# Side-chain preferences of a nanobody against a gamma-glutamylcyclotransferase family protein

The target is a gamma-glutamylcyclotransferase family protein from Tianweitania sediminis.

Target sequence: MKTVFVYGTLKAGFPFHPLALSEAQFLGTVQTAQAYPLMIAADFFGPMMLDRPGEGLVVHGELYAVKHDQLPVLDRLEDLGASGSFRTTLQVEPEGGGLRQEAIGYMKDESWLKPLHSGYLSDYQDRRFIPPWNR

Starting nanobody, numbered sequentially like the target: QVQLQESGGGLEQPGGSLRLSCATSGVTSTNYIFGWYRQAPGKQRELVATFLGGIKTNYADFVEGRFTISRDNAKNTVYLQMNGLRPEDTAVYYCHAFRGLFSRGDDYDYWGQGTQVTVSS

The predicted pose of the binder on its target:
């Protein structure tokens, strides 16, 4: 089992959550232990989190236990392997504080931030995301 | 060049069955997420089912267990088996392939031409 933090289009209530996480174990709502940049960017209005701890805001999201053989589904949906698209580890904690734990997060580099549609966010609730088939 | 070609549509009665086929070239199932979408007149295109390389399938709620997506790797063909057909299933059905939700560049996704499914009342 791998612990995965989701903050964007894969959260509950977003269209791709069932494909990505319907069989994953929900572990709770969490926040990042450090601030991170999270912004809406690109012509398709995607949530982009950058691996620059200490910048931006504390980011709220969801934590899941994912079987090892299901991780490739998340990797594909988050475009792992595209230039500037990667997964890394970060520290998360229960909302309201508590014990920190390490989780996998999917992040982008600055090349993905063109154009910008927001400043720094703490909680992704924007619904403008355009999936590939509508672009 | 990726190419998708649908077949197997037609006219059916309520409760009947159809099997749609999507011949694929230039893609592998491990590199793309395949899907079936449908569009009825005057409506937006909507997801029916998705399939990632034998690892994960997902179905829209309206499918209600009636449809099954699958792949025959030897034939490079993705299928949609449709059972228990209803008049509201009438639409053009499209095969679709994409790499991921945030793909950039010119090749976000690929579509077939569509195949008409008509379920009479």
């Amino acid at each position: 089992m791998k612990t995965v933090f989701v903050y964007g289009t894969l959260k509950a209530g977003f269209p791709f959550h069932p494909l990505a996480l319907s069989e994953a174990q929900f572990l709770g709502t969490v926040q990042t232990a450090q601030a991170y940049p999270l912004m809406i960017a690109a012509d398709f209005f995607g949530p982009m989190m950058l691996d620059r701890p200490g910048e931006g805001l504390v980011v709220h999201g969801e934590l899941y236990a994912v079987k090892h053989d299901q991780l490739p589904v998340l990797d594909r949906l988050e475009d792992l392997g595209a230039s500037g698209s990667f997964r890394t580890t970060l520290q998360v904690e229960p909302e309201g504080g508590g014990l920190r734990q390490e989780a996998i997060g999917y992040m982008k580099d600055e090349s993905w931030l063109k154009p910008l549609h927001s400043g720094y966010l703490s909680d992704y609730q924007d619904r403008r995301f355009i999936p590939p088939w509508n672009r | 060049q990726v190419q998708l070609q649908e077949s197997g549509g037609g006219l059916e009665q309520p409760g009947g069955s159809l099997r749609l086929s999507c011949a694929t070239s230039g893609v592998t199932s491990t590199n793309y997420i395949f899907g079936w979408y449908r569009q009825a007149p005057g409506k937006q295109r909507e997801l029916v089912a998705t399939f990632l390389g034998g690892i994960k399938t997902n179905y829209a709620d309206f499918v209600e267990g009636r449809f099954t997506i699958s792949r025959d790797n030897a034939k490079n063909t993705v299928y949609l088996q449709m059972n228990g057909l209803r008049p509201e299933d009438t639409a053009v059905y499209y095969c679709h392939a994409f790499r991921g939700l945030f793909s950039r560049g010119d090749d976000y996704d690929y579509w077939g031409q569509g195949t008409q499914v008509t379920v009479s009342s």

All structures and binding outcomes described here are computed predictions, not measurements.

## CDR3 and its CDR1 and CDR2 neighbours

Round 1 makes the binder changes N31Y+D109N, and the predicted grip on the target neither tightens nor loosens. Position 31 only grazes target R76 with either side chain. Position 109 stays against target P132, while its hydrogen bond moves from the backbone of target W133 to that of P132, suggesting that its charge is dispensable. The starting design remains the current lead.

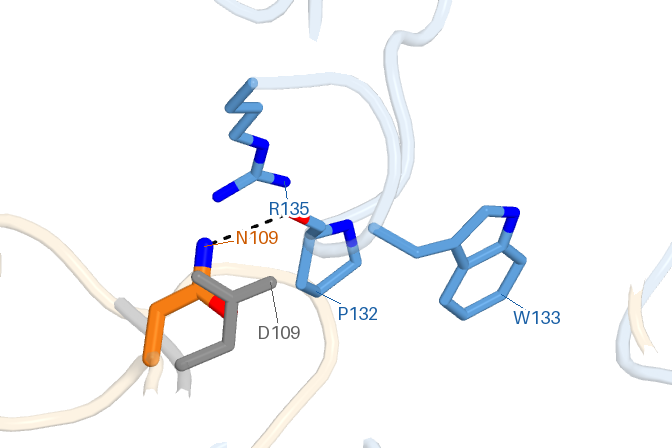
D109N beside target P132, W133 and R135, with the old side chain gray, the new one orange and target residues blue. In every panel, a dashed line is a polar contact in that particular model; the description keeps to bonds found in a majority of the models.

In round 2, the N58H+F98Y+L101I variant's modelled grip is no tighter or looser than before. Binder position 58 shifts from target L19 to P18, and position 98 trades target L77 for F16. Isoleucine at 101 keeps the backbone hydrogen bonds and adds target F129, but binder K56 loses target L19 and S22. Gains and losses may cancel, and the changes are not kept.

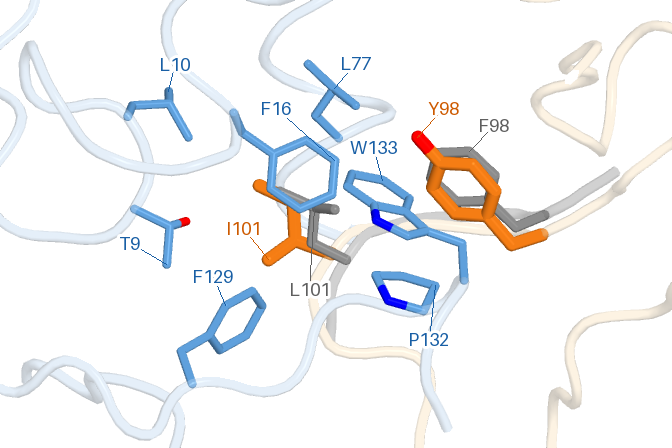
L101I+F98Y with target F16, L77, F129, P132 and W133.

As for L101F+S103F in round 3, the binder is predicted to bind far worse. In the current lead, L101 rests on target F16 and L77, and S103 hydrogen-bonds to target D79 and R135. The variant cannot be placed reliably, but the aromatic rings plausibly crowd this closely bonded stretch of CDR3.

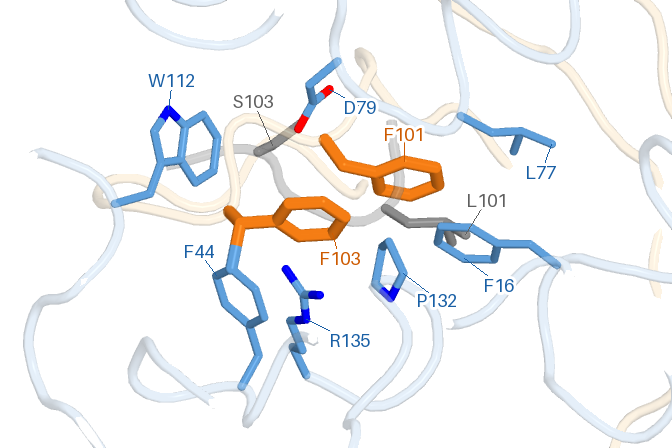
L101F+S103F with target F16, L77, D79 and R135.

Round 4 tries Y32N+L101Y, and the predicted grip loosens sharply. Binder Y32 has no persistent target partner, whereas the L101 backbone bonds to target L77, D79 and R135. Tyrosine may be too bulky to preserve that arrangement, although no dependable complex emerges and an effect on CDR1's shape is also possible.

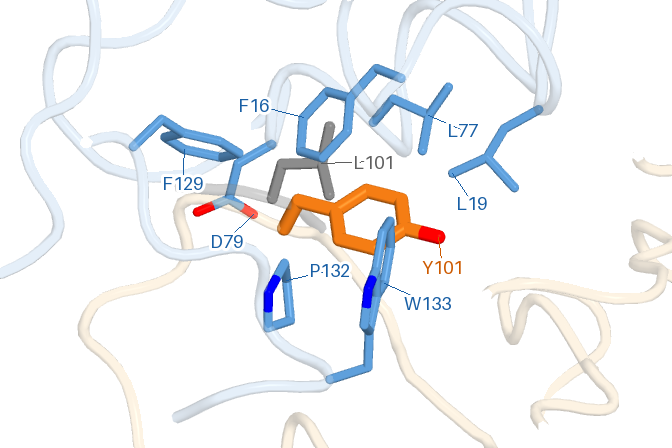
L101Y with target F16, L77, D79 and F129.

In round 5, the N31T+Y32L+K56I variant's computed grip is looser than before. The two CDR1 positions contribute little direct contact, while binder K56 lies against target L19 and hydrogen-bonds to S22. An isoleucine side chain cannot make that bond, but the variant's placement is uncertain and the cause unresolved.

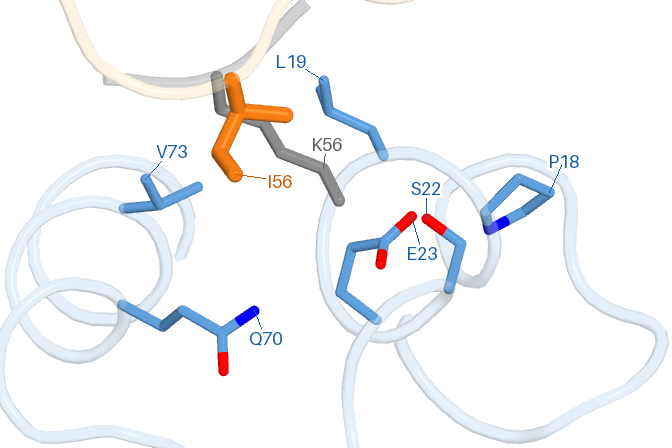
K56I with target L19, S22 and V73.

With I55S+L101T in round 6, the binder ends up binding far worse in the model. The current lead sets I55 against target V73, and L101 against target F16 and L77. Smaller, polar side chains probably cover these nonpolar surfaces poorly, though there is no trustworthy structure to confirm it.

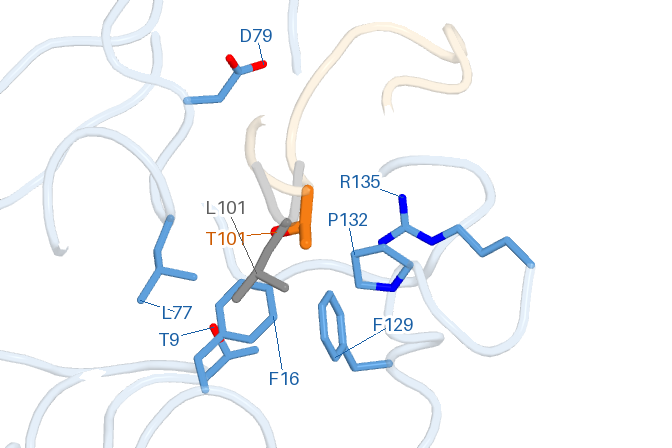
L101T with target F16, L77, D79 and R135.

Round 7 introduces N58D+L101M+F102W, and the expected grip loosens. Binder F102 ordinarily sits among target residues including F44, P47, K108, W112 and F129. Tryptophan may overfill this pocket, methionine adds flexibility next to it, and aspartate brings charge near target L19. Without a settled binding geometry, each explanation is conjecture.

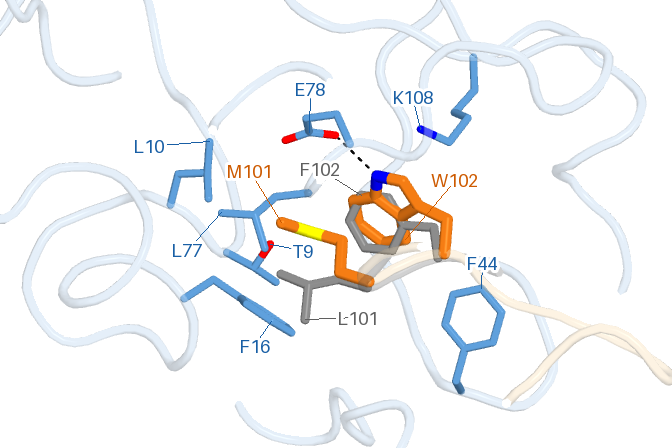
F102W+L101M with target F16, F44, L77 and K108.

In round 8, the L52F+L101Y+F102I variant's predicted grip is much looser than before. The changes enlarge the binder residue facing target V73 and R76 and reshape the nonpolar pair at 101 and 102. No reliable complex results. Tyrosine at 101 recurs from round 4, making it a suspect without isolating it.

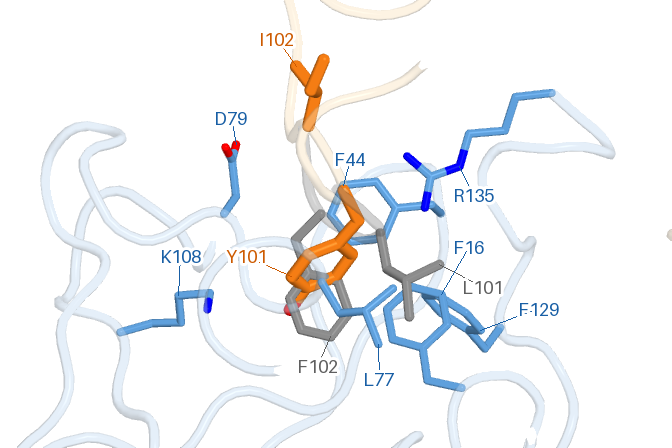
L101Y+F102I with target F16, F44, L77 and F129.

As for I33V+T50Y+S103Q in round 9, the binder is expected to bind worse. Valine shortens a side chain resting on target R76 and L77, tyrosine adds bulk near target L19, and glutamine lengthens a hydrogen-bond partner of target D79. Any might disturb the fit, and the variant's position is too uncertain to tell.

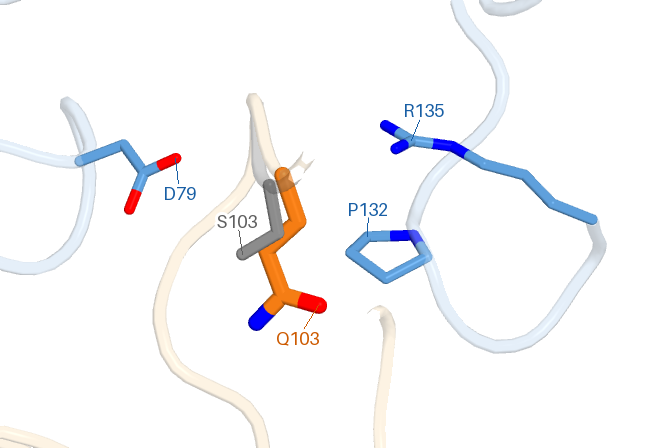
S103Q with target D79, P132 and R135.

Round 10 makes K56F+R99Y, and the modelled grip loosens greatly. Binder K56 bonds to target S22, and binder R99 brushes target R76 and D79. Replacing both flexible, positive side chains with rings leaves no well-defined complex, perhaps because these polar surroundings suit them poorly.

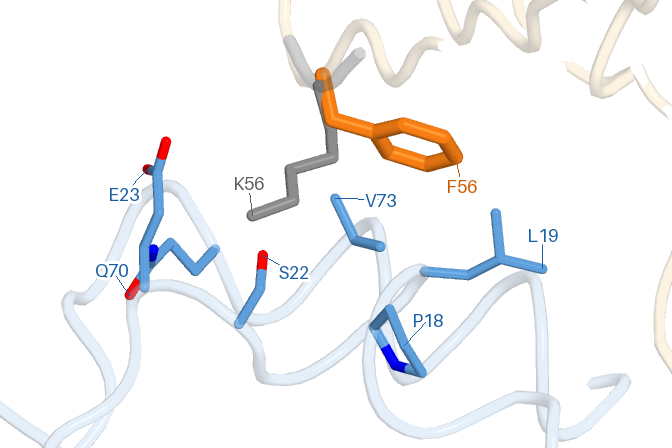
K56F with target L19, S22, E23 and V73.

In round 11, the L101N+F102Y variant's computed grip is far looser than before. Asparagine puts an amide where leucine meets target F16 and L77, and tyrosine adds a hydroxyl to the ring near target F44 and F129. Burying unpaired polar groups is costly, a possible explanation in the absence of a dependable structure. The starting design is still the current lead.

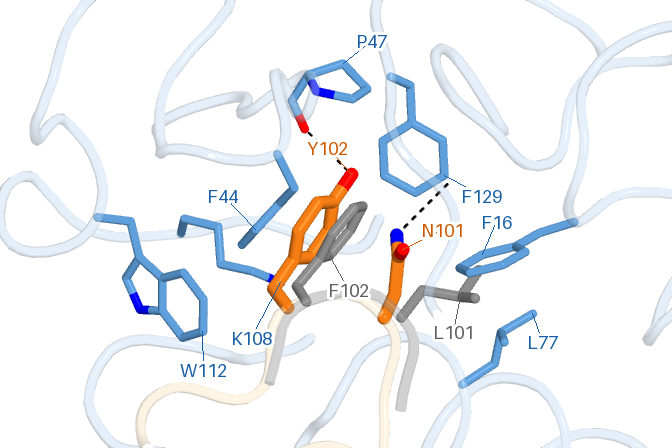
F102Y+L101N with target F16, F44, L77 and F129.

## CDR2 and the target's helices

With L52I+N58H in round 12, the binder is predicted to bind better. Isoleucine at 52 retains target V73 and R76 and adds L19 and L77, so branching nearer the backbone seems to suit the space between these helices. Histidine at 58 keeps the contact with target L19. Binder K56 gains a hydrogen bond to that residue's backbone, while binder S103 loses its side-chain bond to target D79. The contacts point toward L52I, but neither change is tested alone. Both enter the current lead.

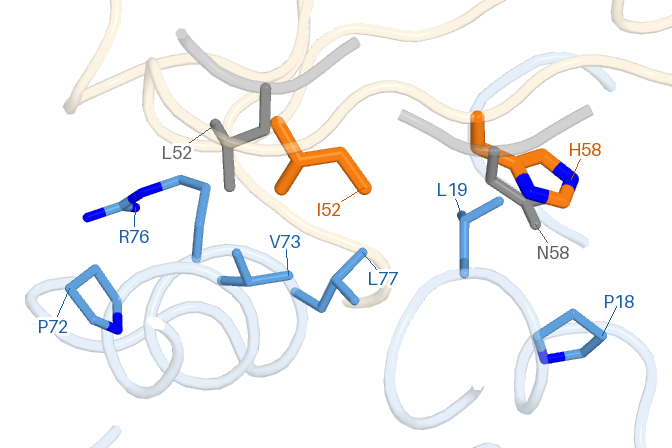
L52I+N58H with target P18, L19, V73, R76 and L77.

Round 13 tries G53N+F98L, and the predicted grip loosens sharply. Binder G53 skims target R76, and binder F98 lies against target P132 and W133. Losing the ring may weaken that packing, or asparagine may strain a loop that needs glycine. The variant has no reliable placement and is set aside.

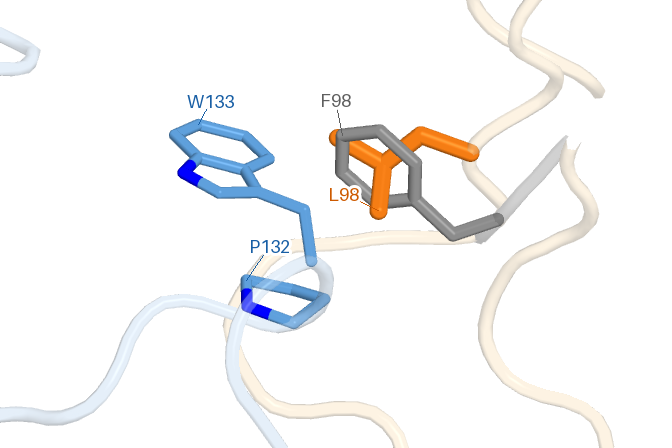
F98L with target P132 and W133.

## The CDR3 pocket

In round 14, the F98Y+L101I+F102L variant's modelled grip is tighter than before. Binder Y98 preserves the contacts with target P132 and W133, and I101 adds target T9 and F129 to F16 and L77. The smaller L102 keeps target F44, G46, P47, K108 and F129 but gives up M48, D79 and W112. The loop's backbone bonds to target D79 give way to a salt bridge from binder R99 and a side-chain bond from S103.

Since F98Y and L101I bring no net gain in round 2, the benefit may depend on L102 or on the altered CDR2. All three changes pass into the current lead.

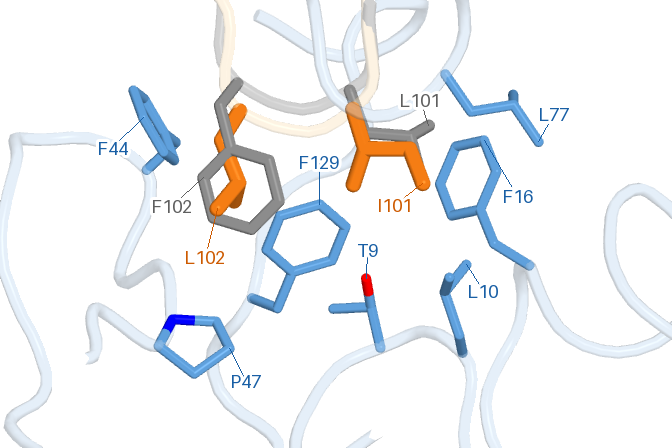
F102L+L101I with target T9, F16, F44, P47, L77 and F129.

As for K56Y+L102F in round 15, the binder ends up binding worse in the prediction. Tyrosine at 56 touches target L19 and V73 but lacks lysine's hydrogen bond to the L19 backbone. Phenylalanine at 102 regains target M48 and W112 and loses F129. The result is compatible with a preference for lysine, leucine or both, and the current lead stands.

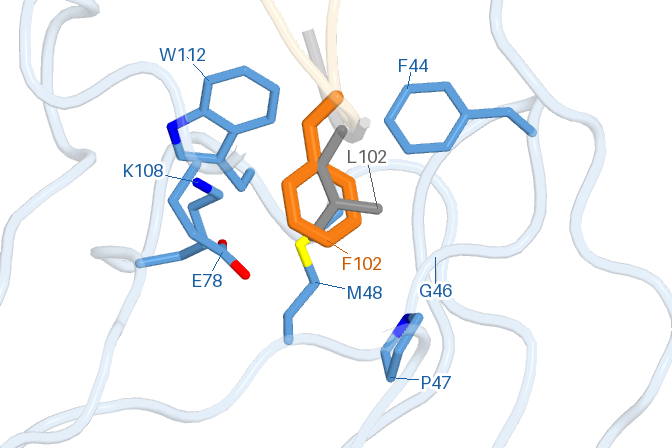
L102F with target F44, P47, M48, K108 and W112.

## The loops around target R76 and D79

Round 16 introduces N31K+G105P, and the computed grip tightens. Binder position 31 still only grazes target R76, and position 105 has no lasting contact before or after. Elsewhere, binder L102 gains target M48, and the S103 side chain switches from target D79 to R135, while binder D107 comes near the like-charged D79. These contacts do not clearly explain the gain, although proline may stiffen CDR3 in a useful shape. Both changes join the current lead.

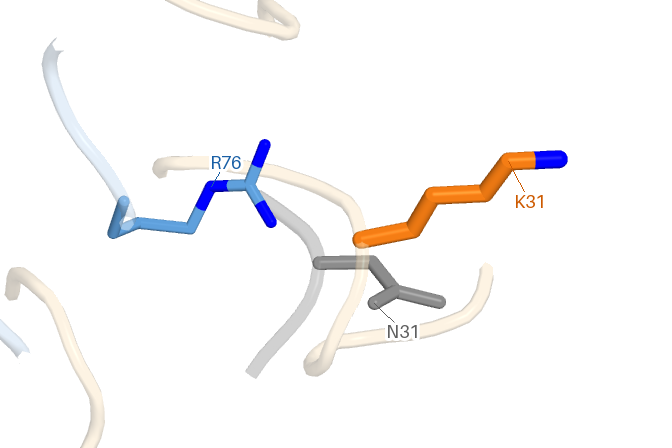
N31K with target R76.

In round 17, the I52P+Y98W+R99Q variant's predicted grip is far looser than before. Proline could distort CDR2 where I52 bridges the target helices, tryptophan may crowd target P132 and W133, and glutamine cannot form the salt bridge with target D79. These remain inferences, as no convincing complex is obtained, and the changes are dropped.

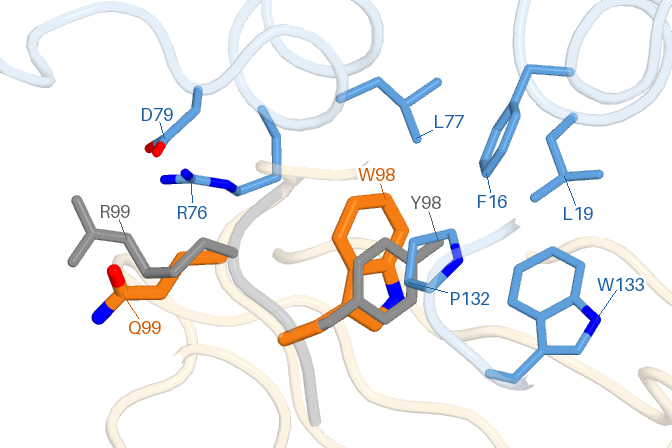
Y98W+R99Q, laid onto the earlier design's pose, with target R76, D79, P132 and W133.

With G53V+K56H+D109N in round 18, the binder is expected to bind far worse. Binder H56 keeps the bond to the backbone of target L19 but loses S22, and N109 bonds to the backbone of target P132. V53 makes no stable contact, and its neighbour I52 loses target L19, V73 and L77. Because D109N appears tolerated in round 1, a disturbed CDR2 is the likelier cause. The current lead is retained.

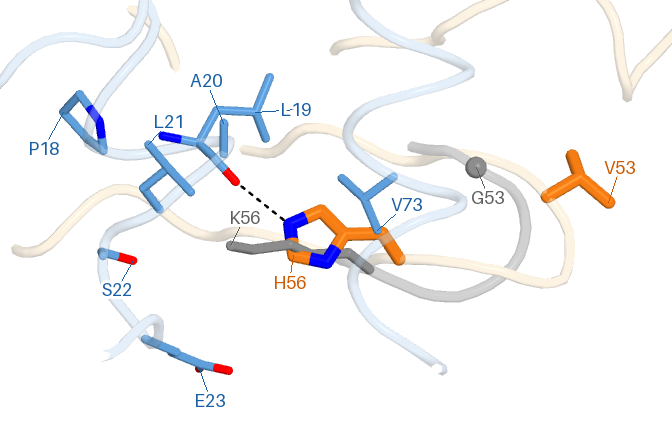
K56H+G53V with target L19, S22 and V73.

## The interface as a whole

The best design comes from round 16 and carries N31K+L52I+N58H+F98Y+L101I+F102L+G105P. It is predicted to bind far better than the start, with a confidently modelled interface.

Final sequence: QVQLQESGGGLEQPGGSLRLSCATSGVTSTKYIFGWYRQAPGKQRELVATFIGGIKTHYADFVEGRFTISRDNAKNTVYLQMNGLRPEDTAVYYCHAYRGILSRPDDYDYWGQGTQVTVSS

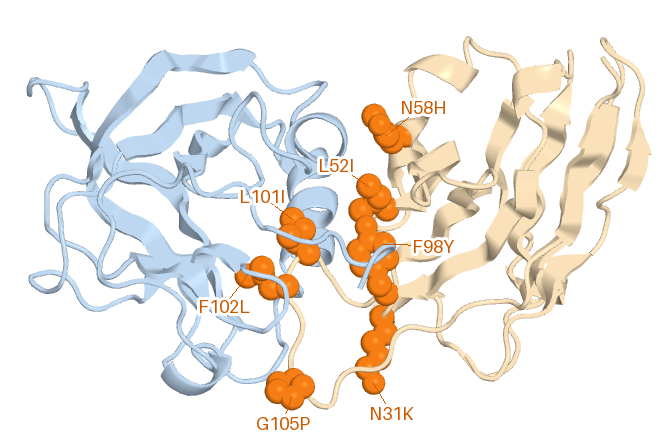
The whole final complex, with the target pale blue, the binder pale orange and side chains that differ from the start as orange spheres.

The predictions favor a CDR3 with medium-sized aliphatic side chains at its centre: I101 against target F16, L77 and F129, and L102 among target F44, M48, K108 and W112. Leucine at 101 and phenylalanine at 102 also fit. Polar contacts surround this core, with the I101 backbone bonded to target L77 and R135, R99 paired with target D79, a small S103 bonded to target R135, and R104 reaching target S83 and S111. Target P132 and W133 suit phenylalanine or tyrosine at binder position 98, supported by binder Y37, H96 and W111.

On the target's helices, the favored binder offers nonpolar side chains at 33, 52 and 55, with I52 spanning target L19, V73, R76 and L77. It keeps glycine at 53, lysine at 56 for hydrogen bonds to target L19 and S22, and histidine at 58 against target P18 and L19. Binder K31 and P105 are favored as a pair, for reasons that remain uncertain.

The predictions disfavor variants with aromatic or polar residues at 101, larger rings at 102, bulk at 103, leucine or tryptophan at 98, phenylalanine or proline at 52, or replacements for G53, K56 and R99. Every round combines changes, so these cautions are firmest where the pattern recurs, above all at binder positions 56 and 101.